# Tuning an antibody against a nucleotidyl transferase domain

The target is a polymerase nucleotidyl transferase domain-containing protein from Hyphomicrobiales, and the sequence used here may cover only one domain of it. The binding site spans a loop, the helix that follows it and a neighbouring strand.

Target sequence: MRRDELIEGILAEADAIRALGATALYIFGSRARDEARDDSDLDAYVDVAPERFGLVELVRLEDLLKSALQIEVQLSTRDALHPRLRARIEREAVRVL

The starting antibody Fv, numbered sequentially along each chain: VH: QVQLQESGPGLVKPSETLSLTCTVSGFSEPIYLDHWVRQAPGKGLEWLGVILSSGTSLYNTPFTSRLTISVDTSKNQFSLKLSSVTAADTAVYYCARIDTDGNAHWGQGTLVTVSS VL: EIVLTQSPDFQSVTPKEKVTITCRASQSVGNNLHWYQQKPDQSPKLLIKHASTLVSGIPSRFSGSGSGTDFTLTINSLEAEDAATYYCQQELKTGATFGQGTKLEIK

Modelled complex:
Amino acid sequence: MRRDELIEGILAEADAIRALGATALYIFGSRARDEARDDSDLDAYVDVAPERFGLVELVRLEDLLKSALQIEVQLSTRDALHPRLRARIEREAVRVL
Amino acid sequence: QVQLQESGPGLVKPSETLSLTCTVSGFSEPIYLDHWVRQAPGKGLEWLGVILSSGTSLYNTPFTSRLTISVDTSKNQFSLKLSSVTAADTAVYYCARIDTDGNAHWGQGTLVTVSS
Amino acid sequence: EIVLTQSPDFQSVTPKEKVTITCRASQSVGNNLHWYQQKPDQSPKLLIKHASTLVSGIPSRFSGSGSGTDFTLTINSLEAEDAATYYCQQELKTGATFGQGTKLEIK
Repeated sequence: MRRDELIEGILAEADAIRALGATALYIFGSRARDEARDDSDLDAYVDVAPERFGLVELVRLEDLLKSALQIEVQLSTRDALHPRLRARIEREAVRVL
Repeated sequence: QVQLQESGPGLVKPSETLSLTCTVSGFSEPIYLDHWVRQAPGKGLEWLGVILSSGTSLYNTPFTSRLTISVDTSKNQFSLKLSSVTAADTAVYYCARIDTDGNAHWGQGTLVTVSS
Repeated sequence: EIVLTQSPDFQSVTPKEKVTITCRASQSVGNNLHWYQQKPDQSPKLLIKHASTLVSGIPSRFSGSGSGTDFTLTINSLEAEDAATYYCQQELKTGATFGQGTKLEIK
């Protein structure tokens, strides 16, 4: 799936994503660069409403994206990004929502 | 029917590592949350930490230096290691899996006693 | 850390009475507040998820309400088998916390 198709698929779910408590969604990695192999995961992270977004919401959002896009999704919150990689990921990320 | 079962030694010596495994059966969904919770005799429930099916983990603050939670998706298992134990770590230990609908599945609990 | 404070710690109740247990969070948890029942020598059992959603198979005499910082578990017309300890639990992205528990006994 090309990046534009991924972005369109994510935007089609925008209301559901926001209802779970996500305030922004970013993609990164090979799919964000449009360099992914067919079997590559989608790497994504979200900003969240911290008073509404819990662990169940995180796994529900991951499941929503996987079902909508029919690919494996690696989803994190911004503050759960690996500390050694965080600054690089934030610089390369493409905001979708 | 989803079932969780804790296993491991019921007696651990002070200063050693407490090690438990939770085995899950009857659960086929790929996305879930796996928690460890403990309860000292006569006390309330204490959350220890969680590992997501993705491998991301989060620990309760007092345990961050001593606790490791891991998942083995090929065996449908997750585990707990708590290092440098004392008598204060004597408790019933529960494992629990939470699905994407927020439904909870709990093990029966296993008593671990820390004693010489 | 989010602290959950339940009230009361203990209550002796008569069957068929209405019972109310409260949970107060030290900061807002939205609706990410859940209620568990634990009987002696048993695992916790989820009753209410997300403040007010009754879990399938739980009797309709149980209900939950509230949002933000103040939450209530209600048992309408208490049954003898409801004698147990009740815990509220939050699970925001920073982790989970349980309240200290409320023990209900039958008079």

On the target, the loop runs from E51 to G54. The helix carries hydrophobic L55, V56, L58 and V59 among charged E57, R60, E62 and D63, and the strand around Q74 leads to a short helical turn at D79 and A80.

A script chose the mutations and applied each to the best design so far. No binding was measured, so every structure and outcome here is a prediction.

## Light CDR3 and heavy CDR2

The first design changed L to F at position 92 of the light chain, and predicted affinity stayed about the same. The leucine had only grazed the target from P50 to L55, while the phenylalanine settled against P50. Light N32 also gained a hydrogen bond to the backbone of target F53, but these changes brought no clear advantage, and leucine stayed.

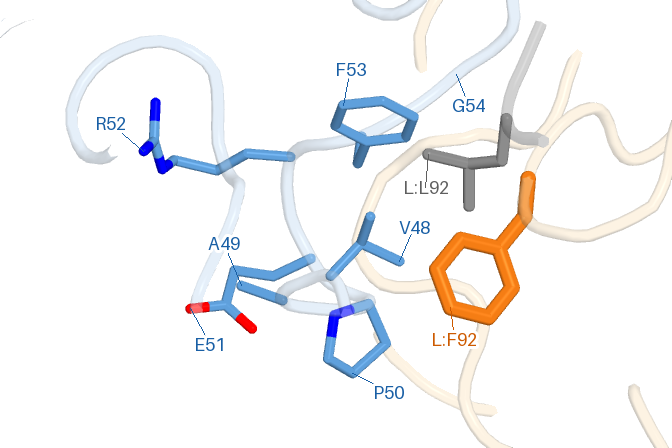
Light L to F at position 92 beside target V48 to G54, with the old side chain gray, the new one orange and target residues blue. Here and below, any dashes link polar atoms that lie close in one sampled model; the text counts only contacts that most of the models share.

With L to V at position 52 of the heavy chain, the antibody was predicted to bind more weakly. The leucine had rested on target L58 and V59. Valine may be too short to reach them, although the variant could not be placed reliably enough to confirm that.

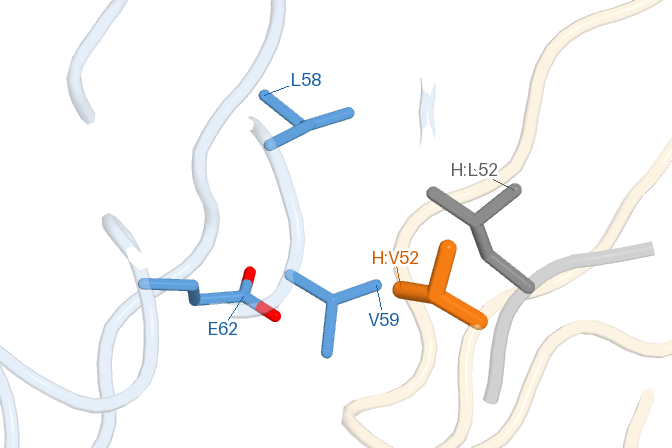
Heavy L to V at position 52, with target L58, V59 and E62.

Changing V to F at heavy position 50 left the prediction essentially level. Valine touched target L55, and the larger ring reached target L58 too. Heavy S54 and T56 gained hydrogen bonds to the target strand, but heavy I31, L33 and L52 gave up some packing on the helix. The gains and losses may have cancelled, and valine was retained.

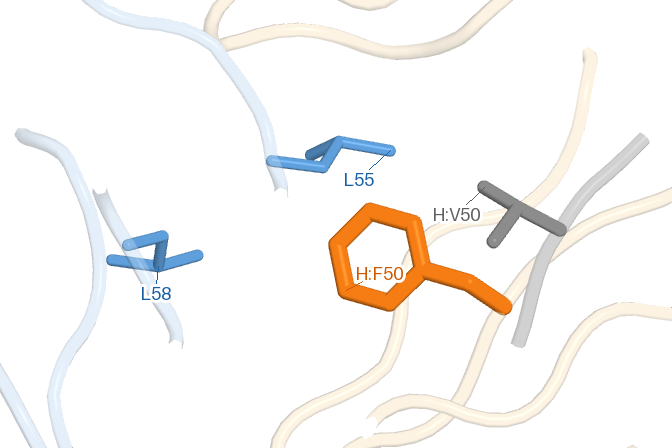
Heavy V to F at position 50, with target L55 and L58.

## The light chain along the target loop

A design with G to Y at light position 30 came out behind in the prediction. The glycine backbone had hydrogen-bonded to the backbone of target E51. Glycine allows close approaches and conformations that a bulky residue may not, but the variant's binding geometry was too uncertain to establish a cause.

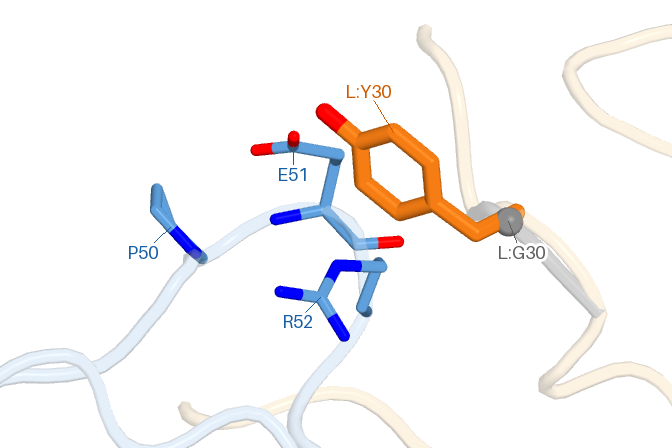
Light G to Y at position 30, with the variant laid onto the earlier design's pose beside target P50, E51 and R52.

Mutating H to K at light position 50 made little difference in silico. The histidine's hydrogen bond to target E57 became a salt bridge. Pairing charges means stripping away some of their water, a cost that may have offset the attraction. Histidine remained.

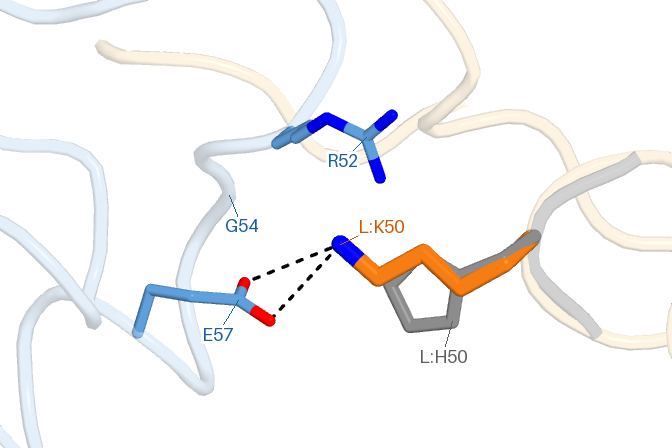
Light H to K at position 50, with the old binder laid onto the new pose near target R52, G54 and E57.

For E to I at light position 91, predicted affinity was far lower. Despite lying near the like charge of target E57, the glutamate had packed against G54 and hydrogen-bonded to the backbone of L55 and V56. A carboxylate suits the exposed backbone amides at the start of a helix, and isoleucine's side chain cannot accept such bonds. This remains an inference, because no dependable model of the new complex emerged.

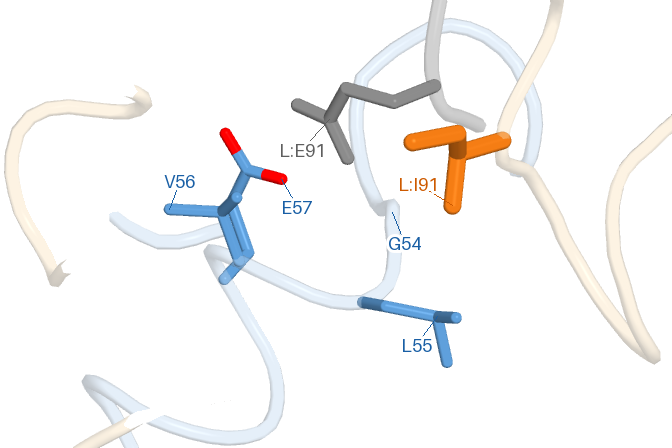
Light E to I at position 91, with target G54 to E57.

The design with N to F at light position 32 was predicted to bind more tightly and became the best design so far. Asparagine had hydrogen-bonded to the backbone of target R52, whereas phenylalanine lay across E51, R52, F53, G54 and E57. Light S28 also gained a hydrogen bond to target E51. Covering the loop with a flat ring appeared to be worth more than the lost polar contact.

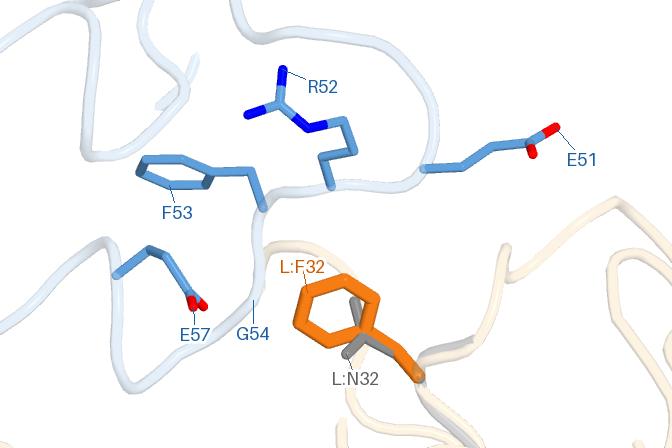
Light N to F at position 32, with the old binder laid onto the new pose beside target E51 to G54 and E57.

## The helix face and the edges of the site

With light F32 carried forward, L to T at heavy position 33 underperformed badly in silico. Leucine had spanned target L55, V56 and V59, but threonine reached only L55. The shorter, more polar side chain probably left this hydrophobic face poorly covered.

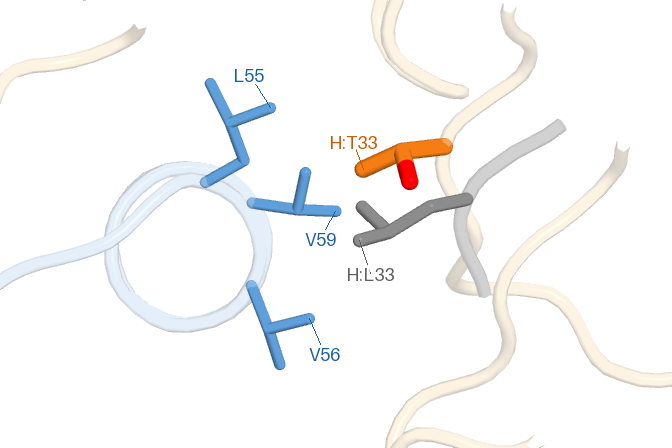
Heavy L to T at position 33, with target L55, V56 and V59.

Predicted affinity was lower after changing L to K at light position 92. In the best design so far, this leucine leaned on target E51, while lysine merely brushed P50. Light K93 gained packing on target D79 but lost its backbone hydrogen bond with target F53, and light F32 lost contact with target E51. The mutation seemed to unsettle its neighbours.

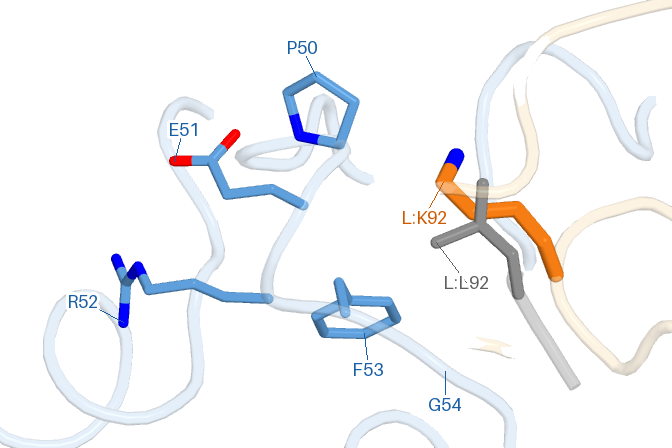
Light L to K at position 92, with target P50 to G54.

Another design, L to M at light position 92, also came out behind in the prediction. Methionine touched target P50 in place of E51, the backbone bond between light K93 and target F53 again disappeared, and heavy L33 lost contact with target V59. Since methionine is uncharged, disturbed backbone pairing is a more plausible shared explanation than charge.

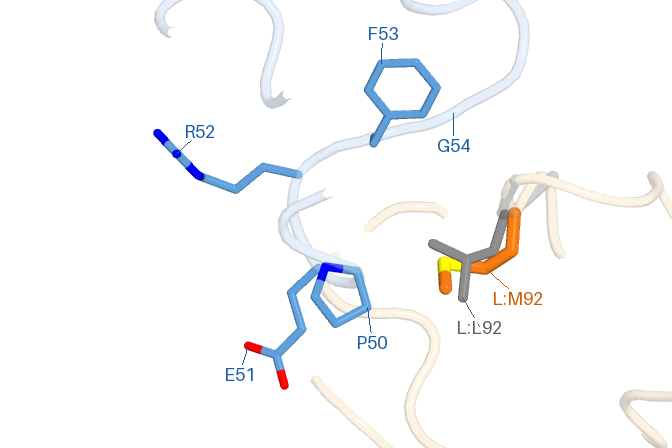
Light L to M at position 92, with target P50 to G54.

With S to K at heavy position 54, the antibody was predicted to bind much more weakly. Serine had both touched and hydrogen-bonded to target E62. Lysine kept the contact, lost the bond and formed no salt bridge in return. A short, well-placed hydroxyl apparently suited this spot better than a long side chain of complementary charge.

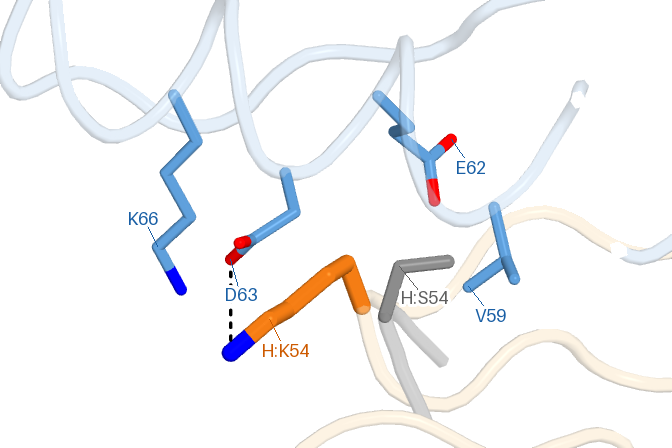
Heavy S to K at position 54, with target V59, E62, D63 and K66.

## Light CDR1 and heavy CDR2

Changing F to E at light position 32 put the design far behind in the prediction. The ring's packing along the loop vanished, leaving a negative charge near target E57, and light S28 and L92 lost their contacts with target E51. Repulsion probably compounded the loss of coverage.

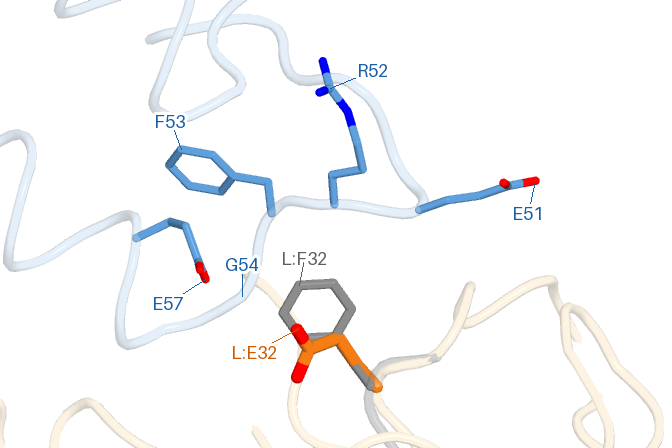
Light F to E at position 32, with target E51 to G54 and E57.

The design with F to Y at light position 32 outperformed the best design so far in silico and replaced it. Tyrosine preserved the ring's packing and added hydrogen bonds to target E57 and the backbone of R52. Elsewhere, heavy T56 bonded to target Q74 and light T94 met target A80, while heavy T100 lost contact with target V56. A ring bearing a hydroxyl seemed well matched to this partly polar surface.

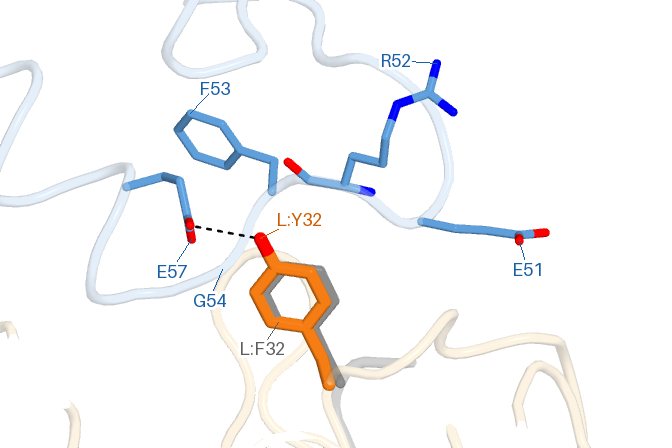
Light F to Y at position 32, with target E51 to G54 and E57.

On that background, L to F at heavy position 58 gave much higher predicted affinity, and the mutation was carried forward. The leucine had scarcely reached target L55 and L58. Phenylalanine pressed against both and extended to target S76 and A80, although heavy I31 lost its contact with target V59. The larger ring likely filled spare room between helix and strand.

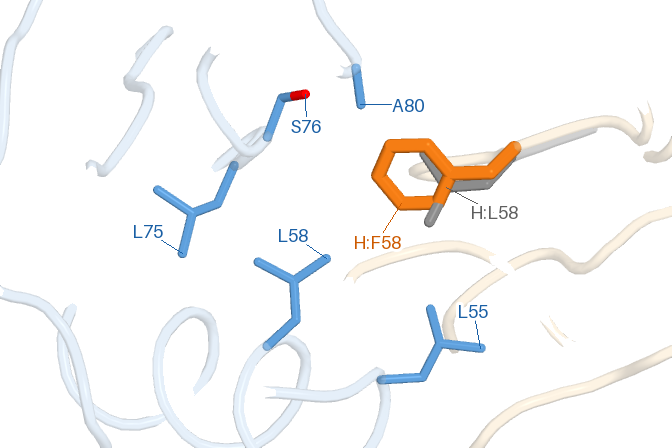
Heavy L to F at position 58, with target L55, L58, L75, S76 and A80.

Against this new best design so far, Y to H at light position 32 was predicted to bind more weakly. Histidine held on to target R52 through packing and a backbone hydrogen bond, but lost tyrosine's other contacts. Among several shifts elsewhere, heavy F58 lost contact with target L55. The smaller ring was probably unable to span the loop and E57 together.

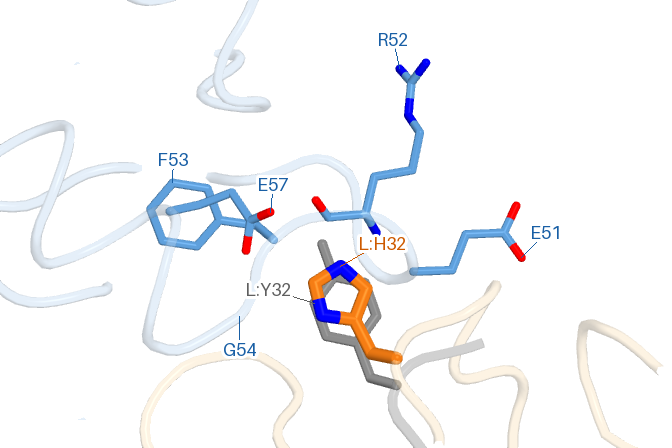
Light Y to H at position 32, with target E51 to G54 and E57.

## The heavy chain around the target helix

A design with T to Q at heavy position 100 underperformed in silico. The backbone hydrogen bond to target R60 survived, but threonine's packing against that residue did not. Heavy I31 regained target V59, while hydrogen bonds from heavy S54 to target Q74 and from light Y32 to target F53 were lost. The compact, branched threonine may fit here better than flexible glutamine.

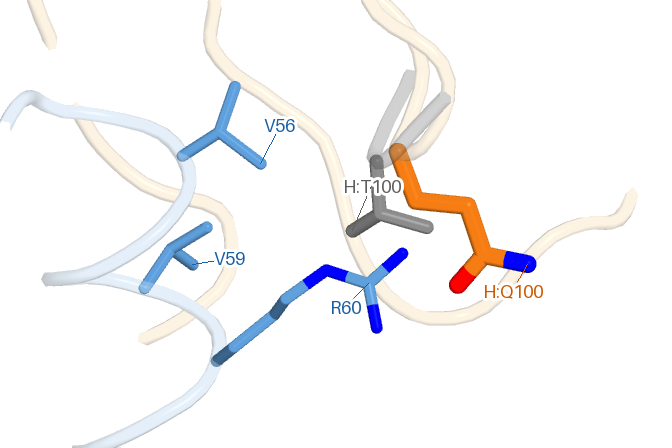
Heavy T to Q at position 100, with target V56, V59 and R60.

After F to R at heavy position 58, predicted affinity was far lower. Arginine touched only target A80, abandoning L55, L58 and S76, and heavy S54, light Y32 and light K93 also lost contacts. A flexible, charged side chain was presumably a poor substitute for a ring on this largely hydrophobic patch.

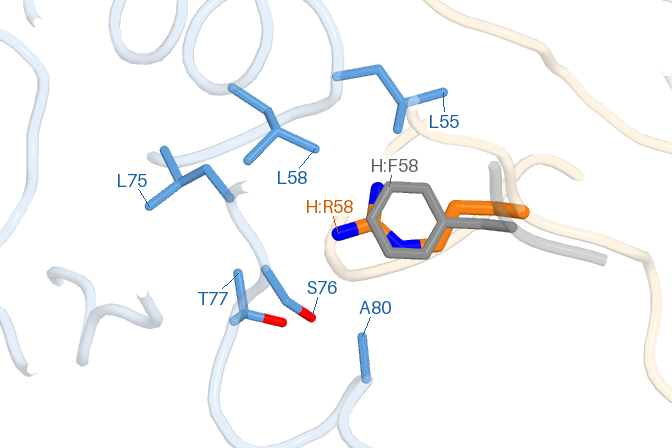
Heavy F to R at position 58, with target L55, L58, L75 to T77 and A80.

Mutating L to I at heavy position 33 left predicted binding about unchanged, so leucine stayed. Isoleucine covered the same target residues, L55, V56 and V59. Set beside the threonine result, this suggests that hydrophobic bulk mattered more than where the side chain branched.

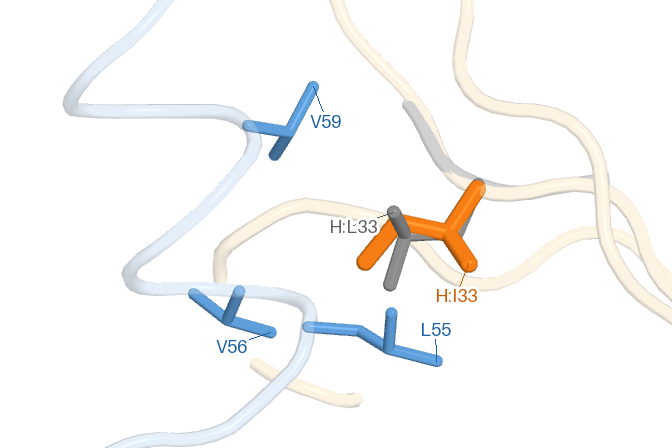
Heavy L to I at position 33, with target L55, V56 and V59.

## The whole interface

The best design overall differed from the start by N to Y at light position 32 and L to F at heavy position 58. It came out far ahead of the starting antibody in the prediction, and its interface was modelled with confidence.

Final sequence: VH: QVQLQESGPGLVKPSETLSLTCTVSGFSEPIYLDHWVRQAPGKGLEWLGVILSSGTSFYNTPFTSRLTISVDTSKNQFSLKLSSVTAADTAVYYCARIDTDGNAHWGQGTLVTVSS VL: EIVLTQSPDFQSVTPKEKVTITCRASQSVGNYLHWYQQKPDQSPKLLIKHASTLVSGIPSRFSGSGSGTDFTLTINSLEAEDAATYYCQQELKTGATFGQGTKLEIK

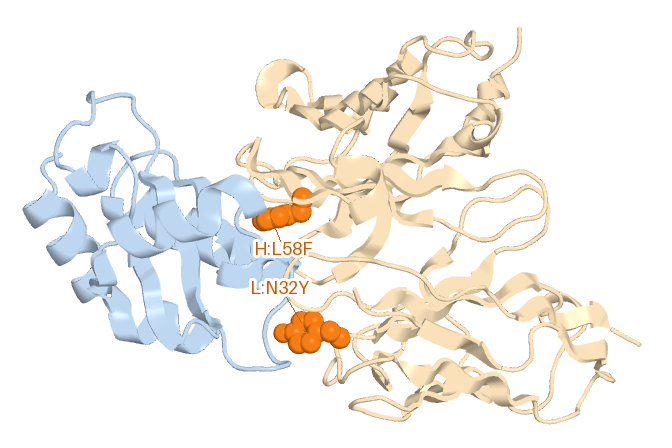
The final complex, with the target pale blue, the binder pale orange and the side chains that differ from the start as orange spheres.

The predictions favor aromatic rings in two places. At light 32, tyrosine did best, covering the target loop while hydrogen-bonding to its backbone and to E57. At heavy 58, phenylalanine bridged target L55 and L58 to S76 and A80. Rings did not help everywhere, adding nothing clear at heavy 50 or light 92 when tried in the starting design.

Over the target helix, the predictions favor sizeable aliphatic side chains: leucine or isoleucine at heavy 33 and leucine at heavy 52. Around them, they prefer serine at heavy 54 for target E62 and threonine at heavy 100 for target R60. On the light chain, they support keeping G30, E91 and L92, next to a K93 that paired with the target backbone and formed a salt bridge with target D79.

They argue against shrinking the side chains on the hydrophobic face, adding bulk at light 30 or replacing either ring with a charged residue. Nor was an acidic target residue reason enough to add lysine, which never raised predicted affinity where it was tried.